Scientist: The target is the IS66 family insertion sequence element accessory protein TnpB: MILSSAIRAYVYAEAVDMRKSIDALGQIVAMSMGLNPLSGHVFVFIARRRDKAKLLVWDRHGFWVLYKRLERGRFADPARLAGNGIAMSELVAWLDGIDLSRVKRLPAVTASMVA

The starting nanobody, numbered sequentially along its chain, is: EVQLVESGGGLVQAGDSLRLSCTASGRTSSINAMAWFRQAPGKEREFVSVILLSGGFTDYADSVRGRFSISADSAKNTVYLQMNSLKPEDTAVYYCAVGTDIDSPKIRSLSSYDHWGQGTQVTVSS

Co-folded model of the target and the binder:
């Protein structure tokens, strides 16, 4: 499945209680992050122990919450990802346990015509 | 197109309250966000508050948080700004703004709003 390159993931810097409702998470997006929870972008919330994550996504009809609990280990520290939005490919890597601070990204290239 | 009419401005004393309203007309079905901005003399227009209509989510500038409250009546295409404990520094022209289709995630940015009212003056004397 190819994800749209226009969709970004925004990581909230502070730990969040995983019992928070969809409405409470959406309110964090609006009030604390200054972002639109209805934008179709992905909003990422991480538990204090970094063993659990919730992804909040609006799909024109409602909110989805994707909830992942690690049975071993912890997600890499999200603080370095906060505030700037990351590509969906980066989100998938982070969810697989990859520490993005140690990964060298391919440079962005302006493509010209290719025969 | 969308037309916005603000009302409720006026002259009050510090500590007083005012309630602004803004009614949208025309092609209103695409409106996703209704916001208030303000511009004091000699200053740039600044964000005050927003309500996102689909979920009722709200945000406020730090300078007004706890004193101002935004609400909407979707049936009337109207947004309200309840302004309590007014201070002289709240003196400004208050502008209603609406955002259509969500192309920008930044709800505090002027660029996220594509229709604007003419403004209503709020003056708070000491």
């Amino acid at each position: 499945m190819i994800l749209s390159s226009a969709i970004r993931a925004y990581v909230y810097a502070e730990a969040v209680d995983m019992r928070k409702s969809i409405d409470a998470l959406g309110q964090i997006v609006a009030m604390s992050m200054g972002l639109n929870p209805l934008s179709g972008h992905v909003f990422v919330f991480i538990a204090r122990r970094r063993d659990k994550a919730k992804l909040l996504v609006w799909d024109r009809h409602g909110f989805w919450v994707l909830y992942k609990r690690l049975e071993r280990g912890r997600f890499a520290d999200p603080a370095r990802l906060a505030g700037n939005g990351i590509a969906m490919s980066e989100l998938v890597a982070w969810l697989d346990g990859i520490d993005l601070s140690r990964v060298k990204r391919l440079p962005a290239v302006t493509a010209s015509m290719v025969a | 197109e969308v037309q916005l009419v603000e009302s409720g401005g006026g002259l009050v004393q510090a500590g007083d309250s005012l309630r602004l309203s803004c009614t949208a007309s025309g092609r209103t079905s695409s409106i996703n966000a209704m916001a208030w901005f303000r511009q004091a003399p000699g200053k740039e227009r600044e964000f005050v508050s927003v309500i996102l209509l689909s979920g009722g989510f709200t945000d406020y500038a730090d300078s007004v948080r706890g004193r101002f409250s935004i609400s909407a009546d979707s049936a009337k295409n109207t947004v309200y700004l309840q302004m309590n404990s007014l201070k002289p520094e709240d003196t400004a022209v208050y502008y209603c703004a609406v955002g259509t289709d969500i192309d920008s995630p930044k709800i505090r940015s002027l660029s996220s709003y594509d229709h604007w009212g003419q403004g209503t003056q709020v003056t708070v004397s000491s």

Every structure and every effect on binding here is computed rather than measured.

Give me a call on P105M in the binder's CDR3: keep, cut, or indifferent?

Colleague: Cut; predicted binding worsens sharply. P105 rests against target H41 and shares a backbone hydrogen bond with target N36. With methionine, the binder cannot be placed reliably, so no contacts explain the loss.

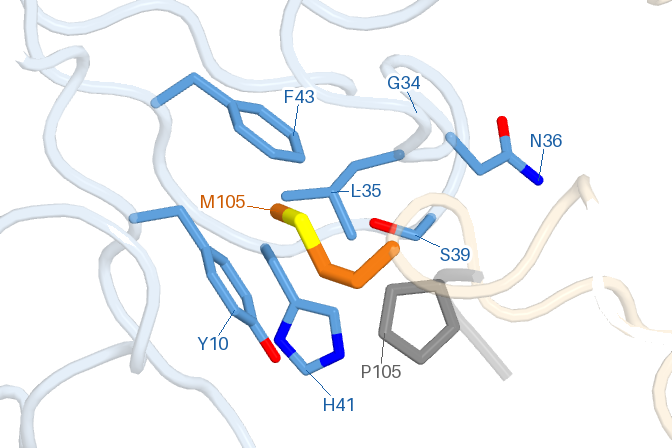
P105M is overlaid on the earlier pose, with the old side chain gray, the new one orange, and target residues including N36 and H41 blue. Each close-up shows one of several predicted models, with close polar atoms joined by dashes; only those that persist from model to model count as bonds in the text.

Scientist: Do G55L and F57M, together in CDR2, reduce affinity?

Colleague: Yes, predicted affinity falls steeply. G55 only grazes target L38, but the F57 ring lies against target D23, G26, Q27, P37 and F63. Losing that ring may be costly, though the variant's pose is uncertain and neither mutation can be blamed alone.

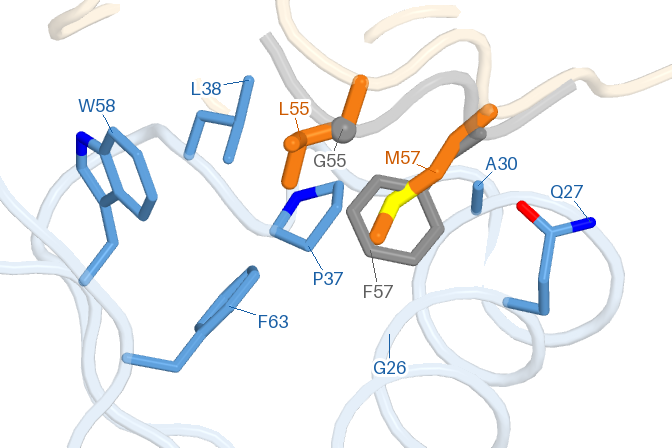
G55L and F57M are shown with target Q27, P37, L38 and F63.

Scientist: Will D59W in CDR2 let the binder engage more strongly?

Colleague: No, far less strongly, according to the prediction. D59 sits against target A30 and M31. Tryptophan yields no dependable pose, perhaps because it is too bulky to fit beside that helix.

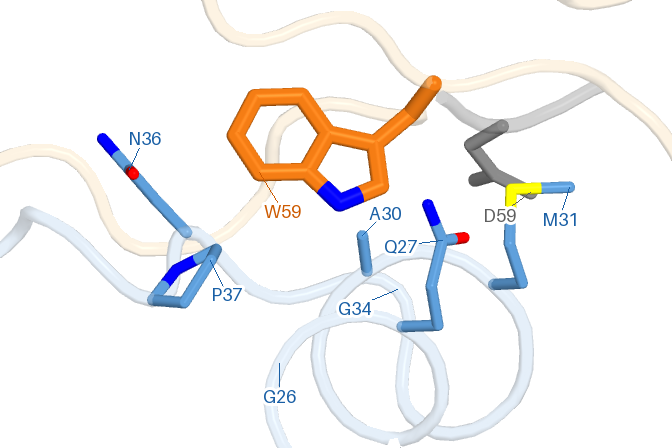
D59W is shown with target A30, M31 and G34.

Scientist: Is D59R bad news for binding?

Colleague: Yes, it is predicted to be very bad news. Arginine puts a long, positive side chain where the short aspartate meets target A30 and M31. Again no trustworthy pose emerges; size or charge could be responsible.

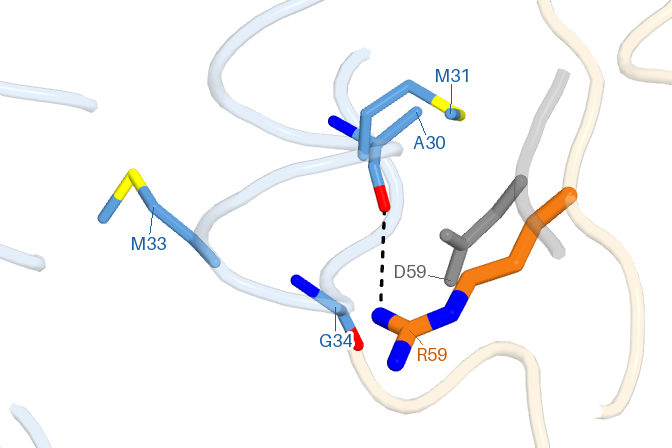
D59R is shown with target A30, M31, M33 and G34.

Scientist: Is T58Y in CDR2 likely to be harmful?

Colleague: No, it is predicted to be beneficial, and it joins the running best. Tyrosine keeps the backbone hydrogen bond to target Q27 and trades threonine's side-chain hydrogen bond for packing against target Q27 and M31. The ring's broad surface seems worth more than that polar contact.

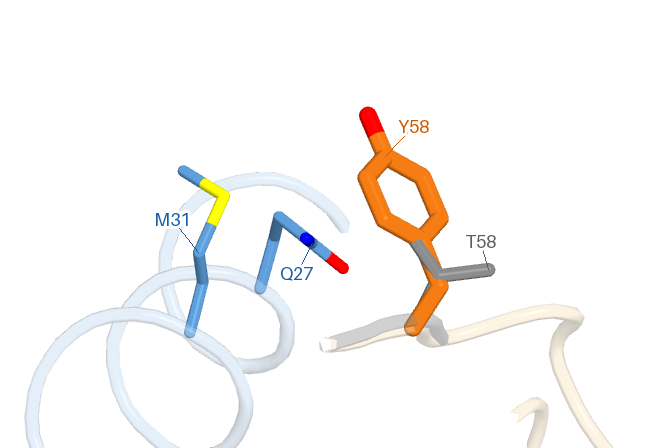
T58Y is shown with target Q27 and M31.

Scientist: If you tried Y58S with I107L in CDR3, what would you anticipate?

Colleague: A decline in predicted binding. Serine retains only the backbone bond to target Q27. Leucine reproduces isoleucine's contacts with target A30, G34, L35 and N36, and binder L52 gains contact with target L38. The missing ring is the likelier cause, though this trial cannot separate the mutations.

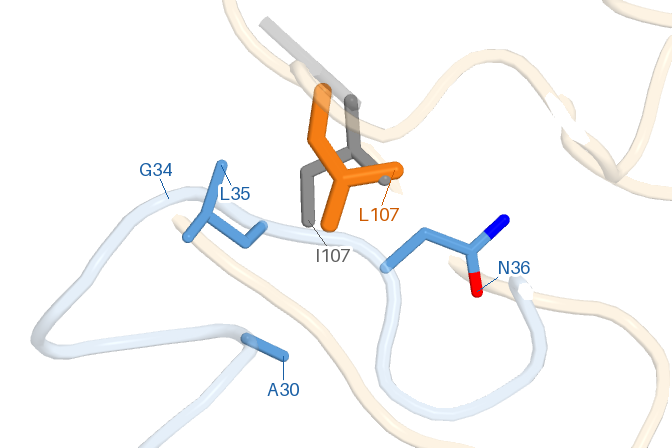
I107L is shown with target A30, G34, L35 and N36.

Scientist: What's your call on F57Y with Y58W: keep, cut, or indifferent?

Colleague: Cut; computed binding is much worse, with no reliable pose. Both original rings touch target Q27, and both mutations add bulk. Crowding is plausible, but either could be the cause.

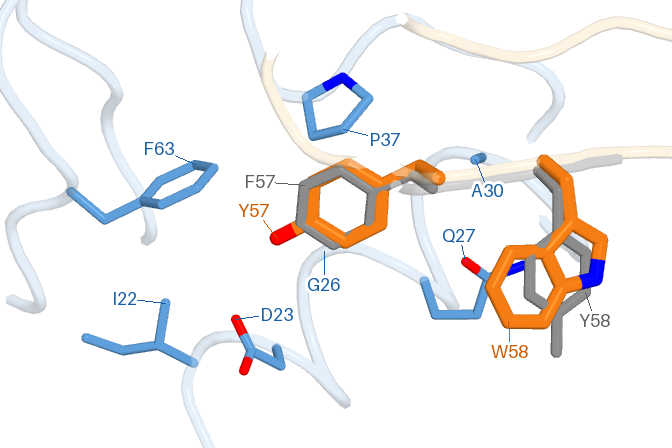
F57Y and Y58W are shown with target D23, Q27, P37 and F63.

Scientist: Do D103S and P105I in CDR3 reduce affinity?

Colleague: No, predicted affinity increases, and both are carried forward. Position 103 just brushes target S39 and H41 before and after. I105 keeps proline's contacts and also reaches target Y10, L35 and F43, while binder S104 gains a backbone hydrogen bond to target N36. Branched isoleucine may suit this hydrophobic patch better than the longer, flexible methionine, although D103S could share the credit.

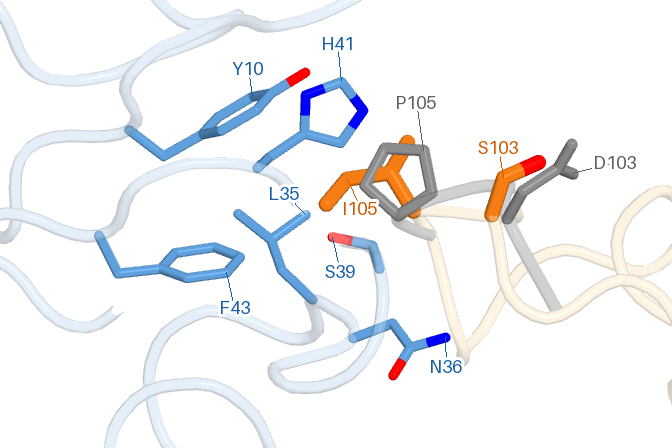
D103S and P105I are shown with target Y10, L35, N36, H41 and F43.

Scientist: Will R108H in CDR3 let the binder engage more strongly?

Colleague: No, less strongly in the model. Arginine hydrogen-bonds to the backbone of target M31 and lies against target G34. Histidine only skims G34, probably lacking the reach for that bond.

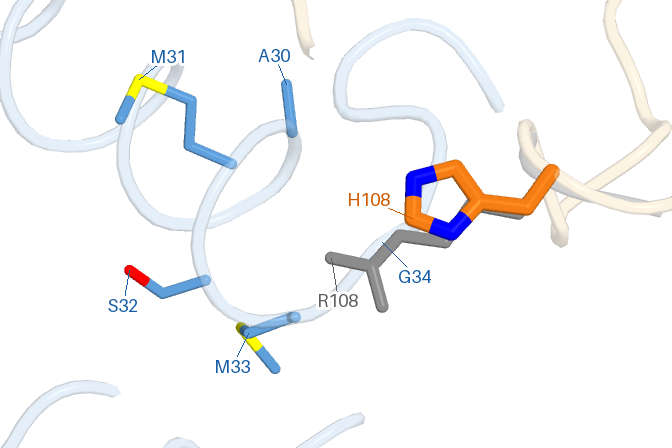
R108H is shown with target M31 and G34.

Scientist: Is Y58E, paired with K106V in CDR3, bad news?

Colleague: Yes, very bad news for predicted binding. Glutamate keeps the backbone bond to target Q27 but loses the packing there. Valine, like lysine, grazes target G34 and L35, but drops a faint contact with target N84. Binder Y60 gains contact with target M31. Replacing a ring with a charge may be the main cost, but that is not isolated.

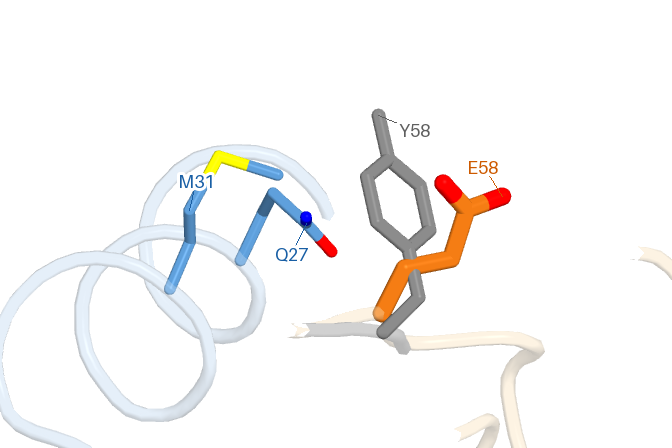
Y58E is shown with target Q27 and M31.

Scientist: Is the reversion Y58T likely to be harmful?

Colleague: Yes, it is predicted to be harmful, so Y58 stays. Threonine regains its side-chain hydrogen bond to target Q27, and binder S54 settles against target L38. Tyrosine in the running best packs against Q27 without reaching target M31, which suggests that covering Q27 is valuable in itself.

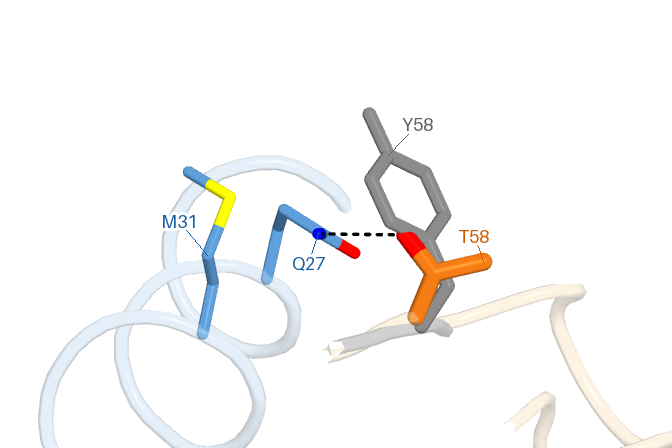
Y58T is shown with target Q27 and M31.

Scientist: What would you anticipate from K106Y?

Colleague: Essentially no change in predicted binding, so K106 stays. Tyrosine replaces glancing contacts with target G34, L35 and N84 by closer packing on L35. This position seems peripheral.

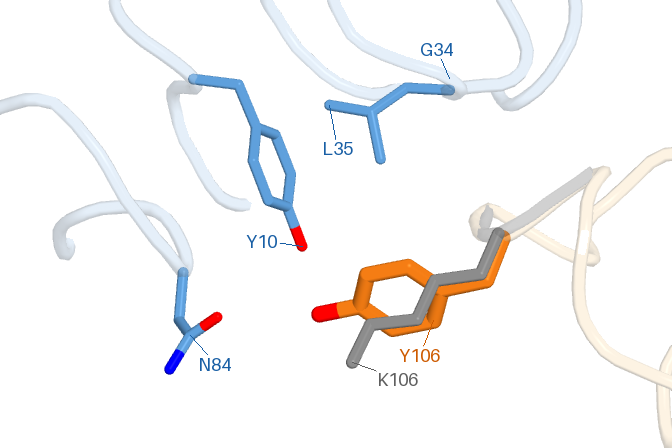
K106Y is shown with target Y10, G34, L35 and N84.

Scientist: Give me a call on D59S: keep, cut, or indifferent?

Colleague: Keep; predicted binding improves, making this the running best. Aspartate's packing against target A30 and M31 gives way to a hydrogen bond to the A30 backbone, and binder framework residue Y60 meets M31. A small hydroxyl can donate a bond to a backbone carbonyl, which a carboxylate cannot, and that may explain the gain.

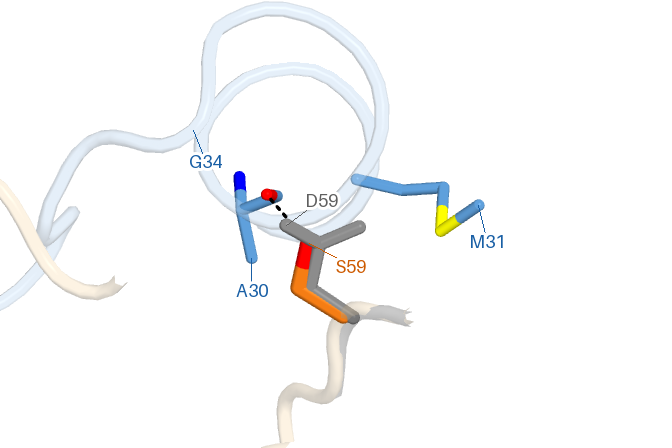
D59S is shown with target A30, M31 and G34.

Scientist: Does S59K reduce affinity?

Colleague: Yes, modelled affinity drops greatly. Lysine gives up the bond to target A30, lies across target A30, M31 and G34, and bonds to the M31 backbone. Meanwhile, binder Y60 loses M31, and binder R108 loses both M31 and G34. Lysine appears to displace useful neighbors, consistent with the poor showing of tryptophan and arginine here.

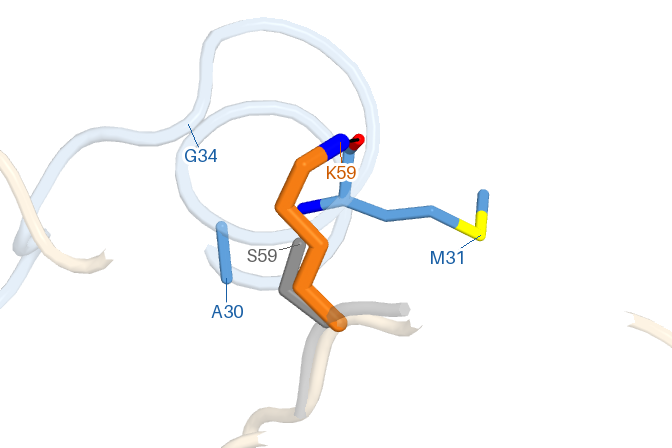
S59K is shown with target A30, M31 and G34.

Scientist: Will S54K in CDR2 let the binder engage more strongly?

Colleague: No, about as strongly by prediction, so S54 stays. Serine hardly reaches target L38, whereas lysine lies against target L38 and W58. The extra contact brings no evident benefit.

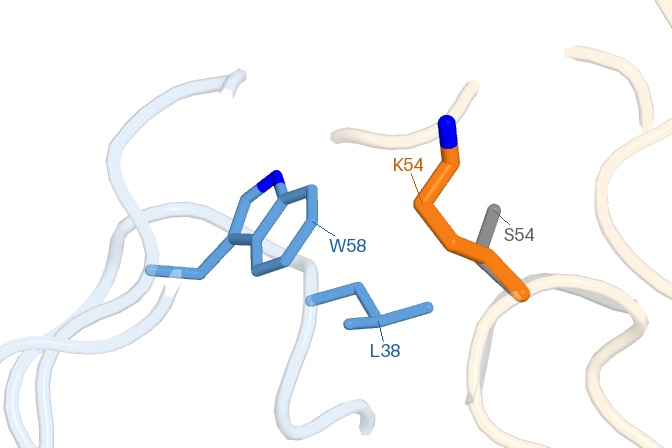
S54K is shown with target L38 and W58.

Scientist: Is F57L bad news for binding?

Colleague: Yes, the prediction is bad news, and F57 stays. Leucine still touches target G26, Q27 and P37 but loses target D23 and F63. Hydrophobicity alone seems insufficient without the ring's span.

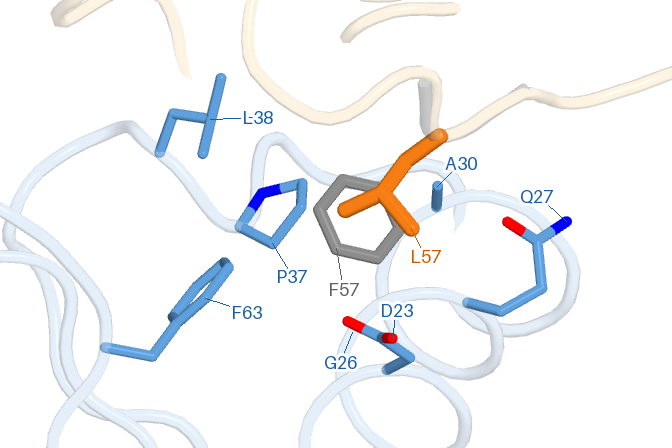
F57L is shown with target D23, G26, Q27, P37 and F63.

Scientist: Which design is best overall?

Colleague: The one carrying T58Y, D59S, D103S and P105I. It has a confidently modelled interface and is predicted to bind far better than the start: EVQLVESGGGLVQAGDSLRLSCTASGRTSSINAMAWFRQAPGKEREFVSVILLSGGFYSYADSVRGRFSISADSAKNTVYLQMNSLKPEDTAVYYCAVGTDISSIKIRSLSSYDHWGQGTQVTVSS

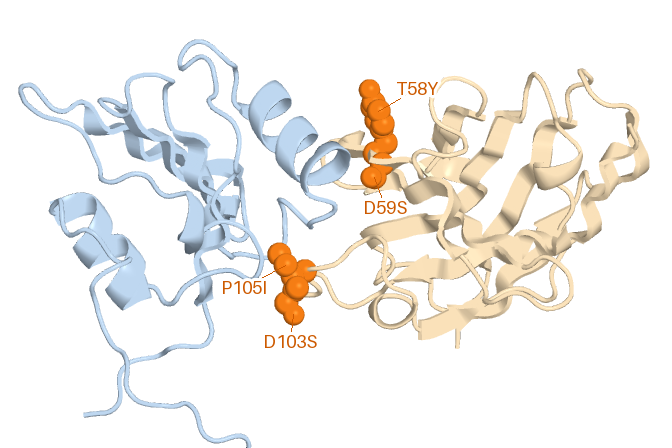
The final complex shows the target in pale blue and the binder in pale orange, with side chains that differ from the start as orange spheres.

Scientist: What does this target want from a binder?

Colleague: In CDR2, the predictions favor phenylalanine at 57, spanning target D23, P37 and F63, and tyrosine at 58, covering target Q27. At 59 they favor a small hydrogen-bond donor facing the target's A30 backbone, with binder framework residues Y60 and R65 resting on target M31.

In CDR3, they favor isoleucine at 105, seen only alongside S103, against target Y10, L35, H41 and F43. The backbones of binder I102, S104 and I105 bond to target N36, and that of binder I107 to target G34. Position 108 seems to need arginine's reach to the target's M31 backbone.

They disfavor long or bulky residues at binder position 59, methionine at 105, and losing either ring at 57 and 58 or enlarging both together. Extra packing at 54 or 106 brings no predicted gain.